A tyrosine juts from a loop of the target, a cell wall hydrolase SleB domain-containing protein from Coccinellidae, and two helices of a 73-residue minibinder lean against it. Nothing here was assayed: the structures and all effects on binding are a model's predictions.

The target: MSPSEMRFFVLVLFNFLFTAKLFESVSALTDREIFAKTVYGEARGEPVEGQIWVAWVIKNRARANKKYWGGSKIGDVCRHPYQFEPWNGKTDIIITEPAVYKRIKTLTDQIYDDPPSQDPTDGSQYFHSTYMKKYPSWVKNCKKTRTIGHHIFYKALR

The starting binder: MKLVEFLIDLFVNKDRPHELTPEEEELEERKADYAKEIVPDDTEFDPENEEDYEVFQKLQERMAQKVKEMEKE

Here is the predicted structure of the unmutated complex.
């Protein structure tokens, strides 16, 4: 191997290792971290029960494994385009209240591991804000399960 | 399910921590109007149908771009 061939291989290997390291840094969020950050963004000011219900809606969507909800991985469900406002146009969610985030992370880590039999929401898969003057059109195909804090939760009729 | 309703549900009157001001309500109405403009009248939609979903994804991208422009105004 000539000196110039050795320099070429070293440069290629170095660029590969550098780009792999940069890619790893950019995509370091785990499924559990995405889950916790989503519930934080959607419900950080809500009662604990409301946070639990938002988490279960996400998990119930993942269990349903629908393409229009992002599939079967919780992190993919959370970041599916335009489903959860905190992710719209963003690669991360900024944590401004670390103590609140920690408490939510504890809840979502437990729910992440919970079996479906622990679902307190009766299979709820939708929610919207109590502040909406005109309800989303999908409500006509759903049954209300509960209002908690500023969220109204629903399950699909079909 | 009507395609326009599904598109509106994604972009208009999203979950919010407060009641909308009149200015915010006007923006939401403009989003709904645009969704109606780009969707053929009374188009039915099955999100589990692959061909229907591909059409929807293209409209979703158009809607997203337009919403970004509206929010910068």
């Amino acid at each position: 191997m000539s000196p110039s061939e050795m320099r070429f291989f070293v440069l290629v290997l170095f660029n590969f290792l550098f780009t792999a390291k940069l890619f790893e840094s950019v995509s370091a969020l785990t499924d559990r971290e995405i889950f916790a950050k989503t519930v934080y963004g959607e419900a950080r000011g809500e009662p604990v029960e409301g946070q639990i219900w938002v988490a279960w809606v996400i998990k119930n969507r993942a269990r349903a494994n629908k393409k229009y909800w992002g599939g079967s991985k919780i992190g993919d469900v959370c970041r599916h385009p335009y489903q959860f406002e905190p992710w719209n146009g963003k690669t991360d969610i900024i944590i401004t209240e670390p103590a609140v985030y920690k408490r939510i992370k504890t809840l979502t880590d437990q729910i992440y591991d919970d079996p479906p039999s622990q679902d307190p929401t009766d299979g709820s898969q939708y929610f919207h804000s109590t502040y909406m003057k005109k309800y989303p059109s999908w409500v006509k195909n759903c049954k209300k399960t509960r209002t908690i804090g500023h969220h109204i939760f629903y399950k699909a009729l079909r | 399910m009507k395609l326009v309703e599904f598109l509106i549900d994604l972009f208009v009157n999203k979950d919010r921590p407060h009641e909308l001001t009149p200015e915010e309500e006007e923006l939401e109405e403009r989003k709904a109007d645009y969704a109606k403009e780009i969707v053929p009248d009374d188009t039915e939609f099955d999100p589990e149908n692959e061909e229907d979903y591909e059409v929807f994804q293209k409209l979703q991208e158009r809607m997203a771009q337009k919403v970004k422009e509206m929010e910068k105004e």

That tyrosine is the target's Tyr82. The binder's first helix also meets target Ser137 and Trp138, and the loop after it runs past target Glu42, Ser129 and Met132. Every swap is made in the binder and judged against the reference, the best design so far.

## Position 15

Is Asp15Asn expected to increase affinity for the target? Yes, a large increase is expected. Asp15, in the binder's loop, holds its negative charge close to the target's Glu42. Neutral asparagine keeps the hydrogen bond to target His151 and adds bonds to the side chain and backbone of Glu42. The gain probably comes from turning repulsion into hydrogen bonding. This design becomes the reference.

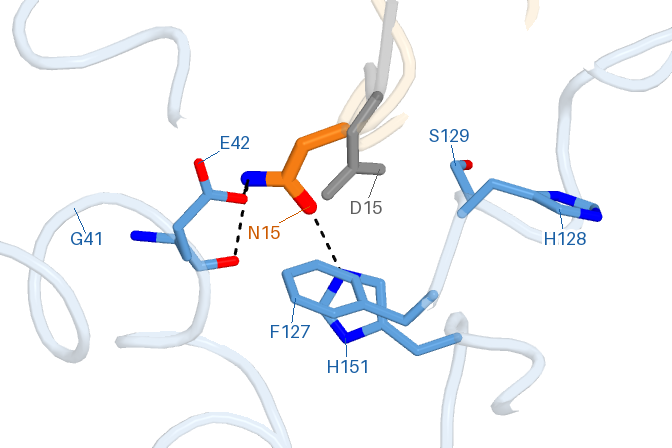
Asp15Asn near target Glu42 and His151, with the old side chain gray, the new one orange and target residues blue. Each close-up shows one of several predicted models, with close polar atoms joined by dashes; the description keeps to bonds found in a majority of the models.

## Positions 9 and 15

Does the Asp9Leu, Asn15Ser variant enhance binding? No, predicted binding falls sharply. The model cannot place this binder reliably, so its contacts are unknown. Leucine cannot reproduce the hydrogen bonds from Asp9, in the first helix, to target Ser137, and serine may be too short to reach target Glu42. Either swap could be responsible.

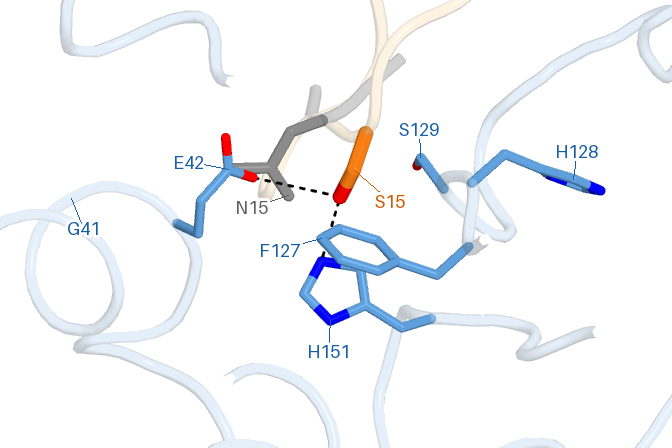
Asn15Ser, with target Glu42, Ser129 and His151.

## Positions 5 and 19

Is binding preserved with Glu5Asp and Glu19Gly? No, it is predicted to weaken. In the first helix, the shorter Asp5 still touches target Ser137 but loses the salt bridge to target Lys140. Gly19 hardly reaches target Tyr131, and may loosen the binder's loop, where Lys14 loses several contacts.

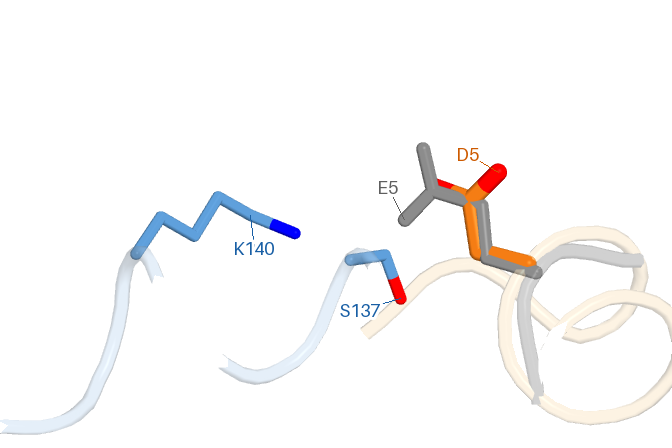
Glu5Asp, with target Ser137 and Lys140.

## Positions 10 and 14

How does the Leu10Phe, Lys14Phe variant compare with the reference? It fares worse in the model. Phe10, in the first helix, adds target Pro81 to its contact with Tyr82. Lys14 lies along target His128, Met132 and Pro136 and makes a backbone hydrogen bond with Ser129, whereas Phe14 trades these for target Tyr82 and Glu85. Binder Asn15 also loses contacts, suggesting a displaced loop.

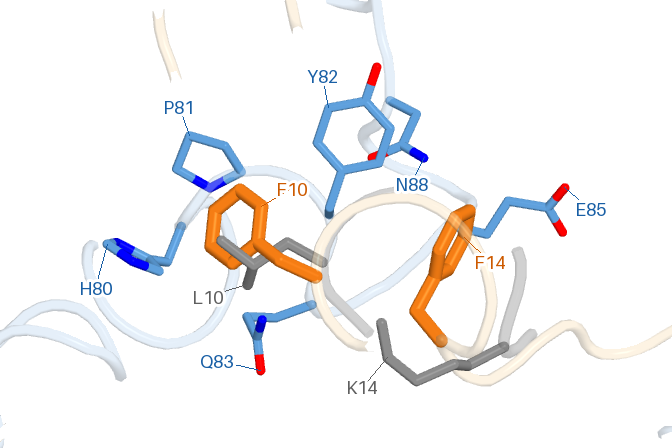
Lys14Phe and Leu10Phe near target Pro81, Tyr82 and Glu85, with the old binder laid onto the new pose.

## Positions 14 and 64

Are Lys14Arg and Ala64Leu expected to raise affinity? No, a large decrease is expected. Arg14 keeps the charge but leaves lysine's site to bond with the backbone of target Tyr82 and Gln83. Leu64, in the third helix, touches Tyr82 as alanine does, while binder Leu10 loses hold of it. The two effects cannot be separated.

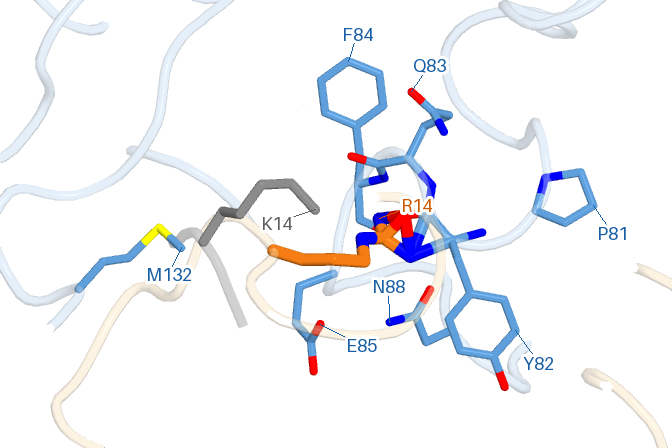
Lys14Arg, with target Tyr82, Gln83 and Met132.

## Positions 5 and 10

Do Glu5Tyr and Leu10Phe enhance binding? No, predicted binding is about unaltered, and the reference stays. Tyr5 touches target Ser137 but gives up the salt bridge to Lys140. Phe10 spreads across the target loop from His80 to Gln83. A loss and a gain may cancel, or neither may matter much.

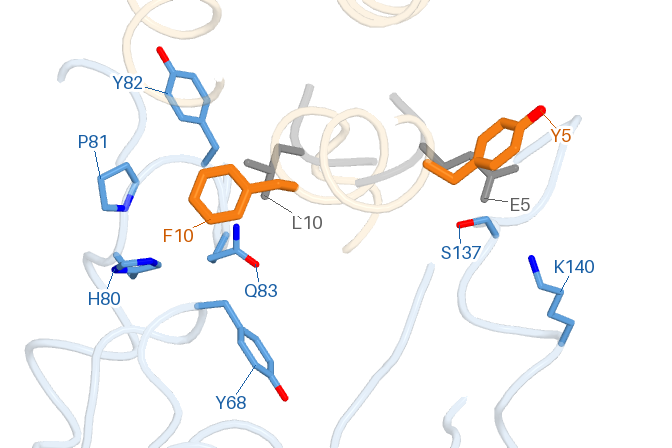
Leu10Phe and Glu5Tyr, with target Tyr82, Gln83, Ser137 and Lys140.

## Positions 9 and 60

Is binding preserved with Asp9Asn and Gln60Tyr? No, it is predicted to drop steeply. No dependable complex emerges. Asn9 removes the charge beside target Ser137, and Tyr60 puts a bulky ring where the third helix meets target Tyr82, but the cause remains open.

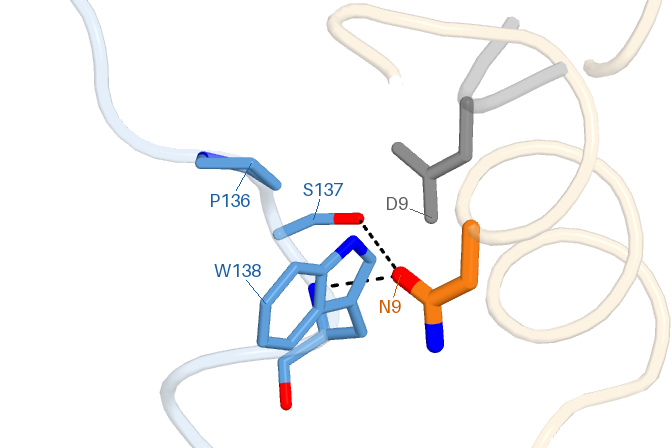
Asp9Asn, with target Pro136, Ser137 and Trp138.

## Positions 9 and 19

How does the Asp9Asn, Glu19Arg variant fare? Far worse, by prediction. Asn9 still bonds to target Ser137 but no longer touches Pro136. Arg19 rests on target Tyr131 as glutamate does, and binder Asn15 loses contacts with target Glu42. The start of a helix, as at Ser137, often welcomes a negative charge, which might favor aspartate, although the charge reversal at 19 could also contribute.

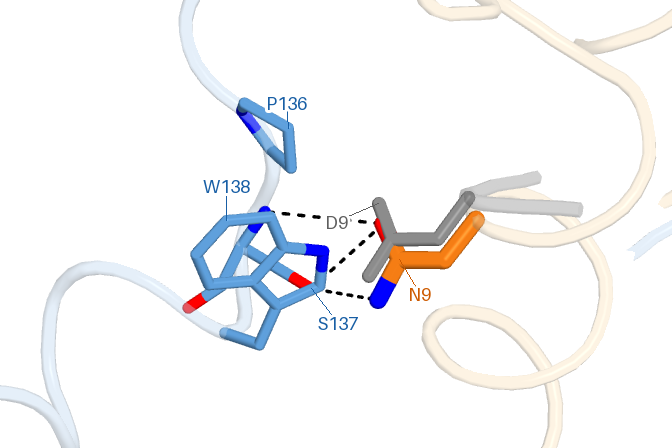
Asp9Asn, with target Pro136, Ser137 and Trp138.

## Position 25

Is Glu25Lys expected to increase affinity? No, a large decrease is expected. Glu25, in the second helix, lies against the target's Lys133. Lysine there finds no lasting partner, and binder Lys14 loses its contacts with target Ser129, Met132 and Pro136. Repulsion between like charges is the likely cause.

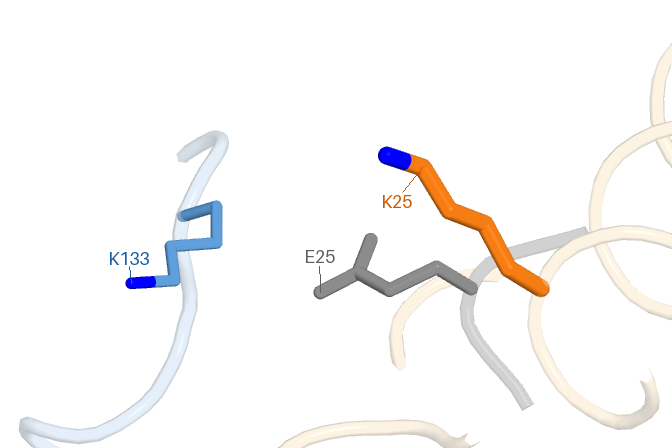
Glu25Lys, with target Lys133.

## Positions 16 and 19

Does the Arg16Gln, Glu19Pro variant enhance binding? Yes, it enhances predicted binding. Gln16 keeps arginine's backbone bond to target Ser129 and its contact with Met132, though it leaves Tyr131. Pro19 stays against that tyrosine and may stiffen the loop. Binder Phe6 now reaches target Tyr68, Val12 reaches Met132, and Asp9 bonds to the backbone of Trp138. Both swaps enter the reference.

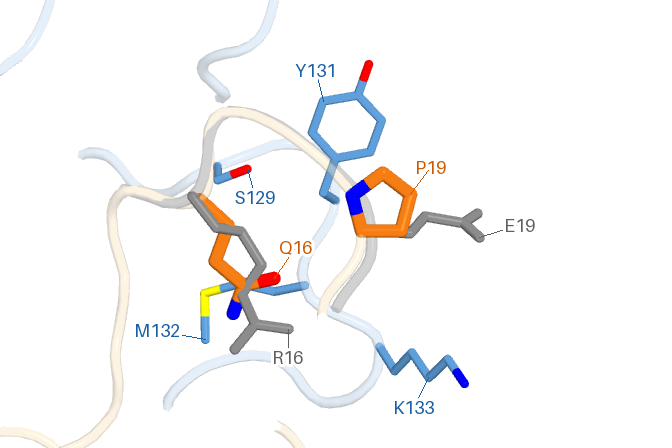
Arg16Gln and Glu19Pro, with target Ser129, Tyr131 and Met132.

## Position 16

Is binding preserved with Gln16Tyr? No, the model predicts a heavy loss. The backbone bond to target Ser129 survives, but the contact with Met132 goes, as do those just gained by binder Phe6, Asp9 and Val12. Arginine and glutamine both touch Met132, so a flexible side chain may fit here better than a rigid ring.

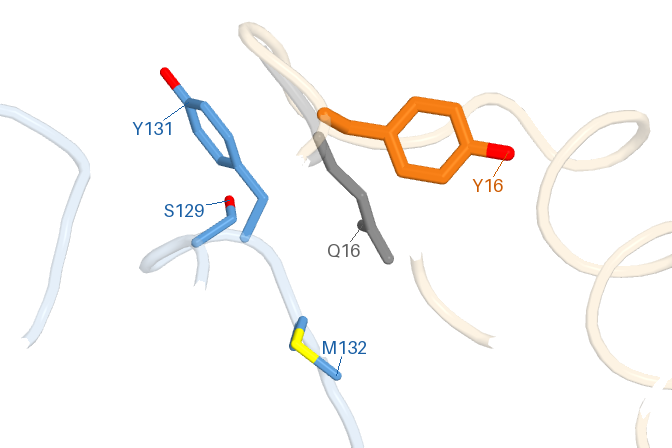
Gln16Tyr, with target Ser129, Tyr131 and Met132.

## Positions 14 and 19

How do Lys14Asn and Pro19Trp compare with the reference? They fare worse in the prediction. Asn14 loses target Ser129, Met132 and Pro136 and only grazes Tyr82 and Glu85, perhaps because it lacks lysine's long hydrocarbon stem. Trp19 touches target Lys133 as well as Tyr131, but gives up proline's backbone restraint.

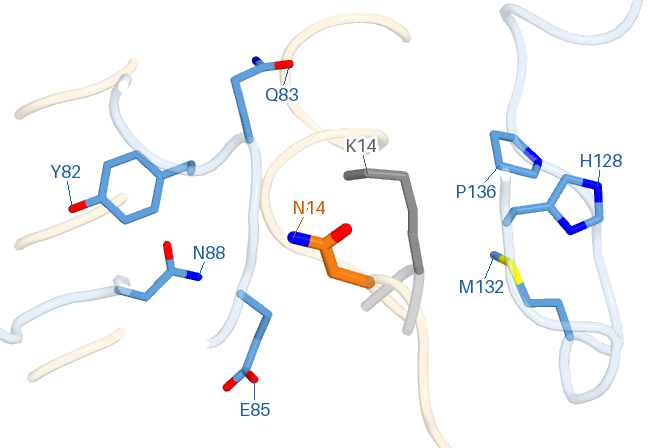
Lys14Asn, with target Tyr82, Glu85, Met132 and Pro136.

## Positions 10 and 64

Are Leu10Arg and Ala64Ile expected to increase affinity? Yes, an increase is expected. Arg10 keeps leucine's contact with target Tyr82 and extends to hydrogen bond with the backbone of target Tyr68. Ile64 offers Tyr82 more nonpolar surface than alanine can. Either or both may help, and both join the reference.

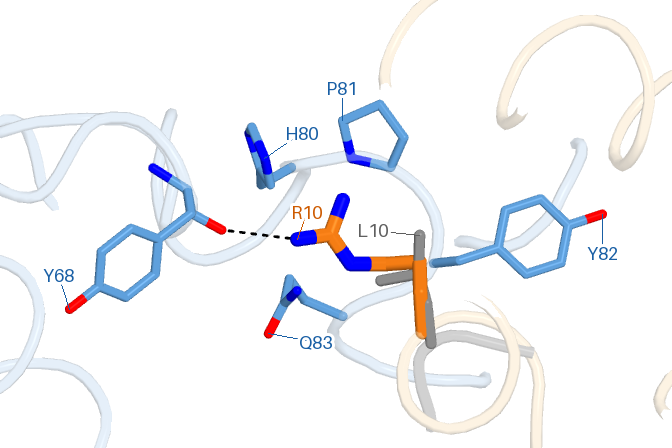
Leu10Arg, with target Tyr68 and Tyr82.

## Positions 5 and 64

Does the Glu5Ile, Ile64Ala variant enhance binding? No, it greatly reduces predicted binding. The binder's placement becomes too uncertain to read contacts. Isoleucine cannot pair with target Lys140, and alanine offers target Tyr82 less surface. Yet earlier designs tolerate both Ala64 and the uncharged Tyr5, so these losses do not readily explain so large a fall.

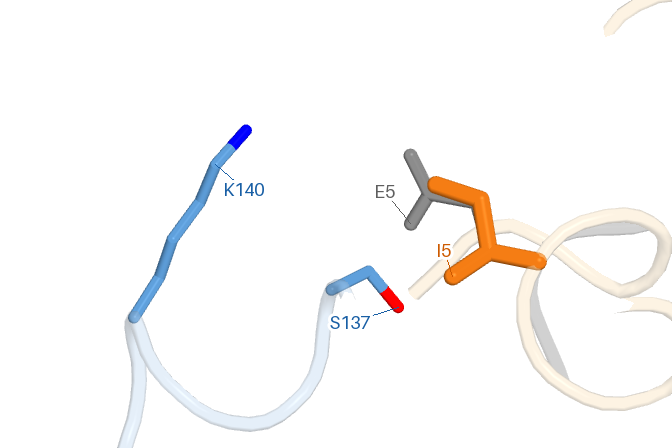
Glu5Ile, with target Ser137 and Lys140.

## Positions 14 and 17

Is binding preserved with Lys14Arg and Pro17Tyr? No, a severe reduction is predicted. Arg14 again leaves target His128, Met132 and Pro136 for the backbone of Tyr82 and Gln83. Pro17 only brushes target Tyr131, while Tyr17 meets target Glu42. Binder Val12, Asn13 and Gln16 each lose a contact, hinting at a reshaped loop.

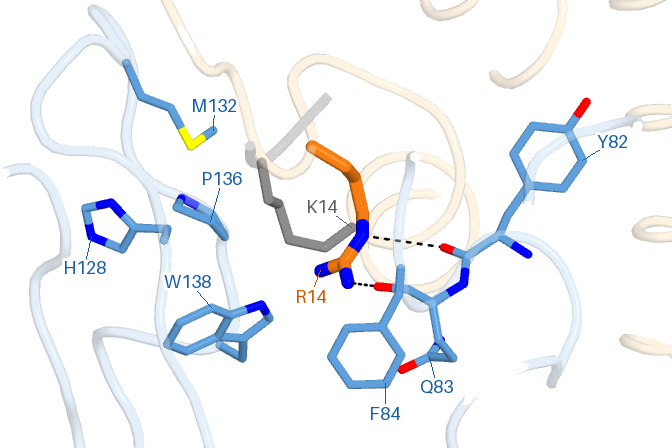
Lys14Arg, with target Tyr82, Gln83, His128 and Met132.

## Positions 14 and 48

How does the Lys14Arg, Glu48Asn variant fare against the reference? Worse, according to the model. This time Arg14 retains lysine's contacts while bonding to the backbone of target Tyr82 and Gln83. Asn48, in the loop before the third helix, loses the salt bridge to target Lys66 and scarcely touches Tyr68. That is the more visible loss, though arginine may carry its own cost.

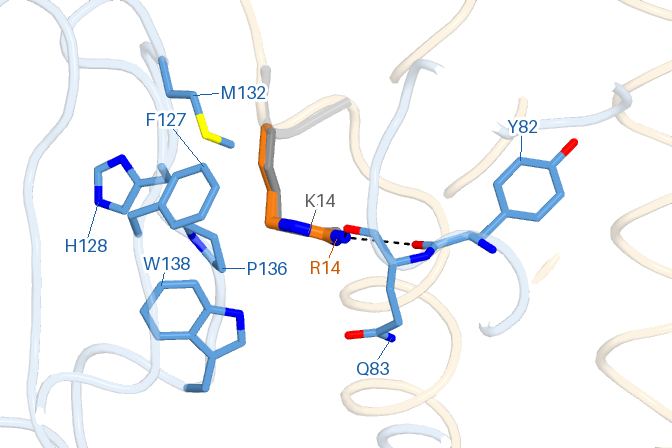
Lys14Arg, with target Tyr82, Gln83, Met132 and Pro136.

## The resulting binder

The best design carries Leu10Arg, Asp15Asn, Arg16Gln, Glu19Pro and Ala64Ile. It is predicted to bind far better than the starting binder, with a confidently modelled interface.

Its sequence: MKLVEFLIDRFVNKNQPHPLTPEEEELEERKADYAKEIVPDDTEFDPENEEDYEVFQKLQERMIQKVKEMEKE

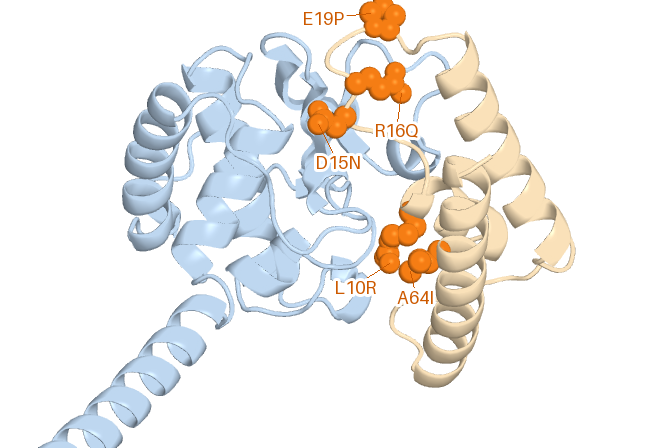
The whole final complex, target pale blue and binder pale orange, with side chains that differ from the start as orange spheres.

## What this target wants

Swaps made alone give the clearest guidance. The predictions favor a neutral hydrogen-bonding asparagine at binder position 15, opposite target Glu42; an acid at 25, opposite target Lys133; and flexible glutamine at 16, against target Met132. They argue against like charges at the first two positions and a tyrosine ring at the third.

Paired swaps are less decisive. They favor keeping binder Asp9 against target Ser137 and Trp138, Lys14 along target His128, Met132 and Pro136, and Glu48 beside target Lys66. Every design that replaces Asp9 or Lys14 is predicted to bind less well, while Glu5 looks more negotiable. The predictions also favor Pro19 against target Tyr131, and Arg10 and nonpolar Ile64 joining Phe11 around target Tyr82. Avoid chasing extra contacts at the expense of the binder's loop, whose fit often slips in the designs modelled as weaker.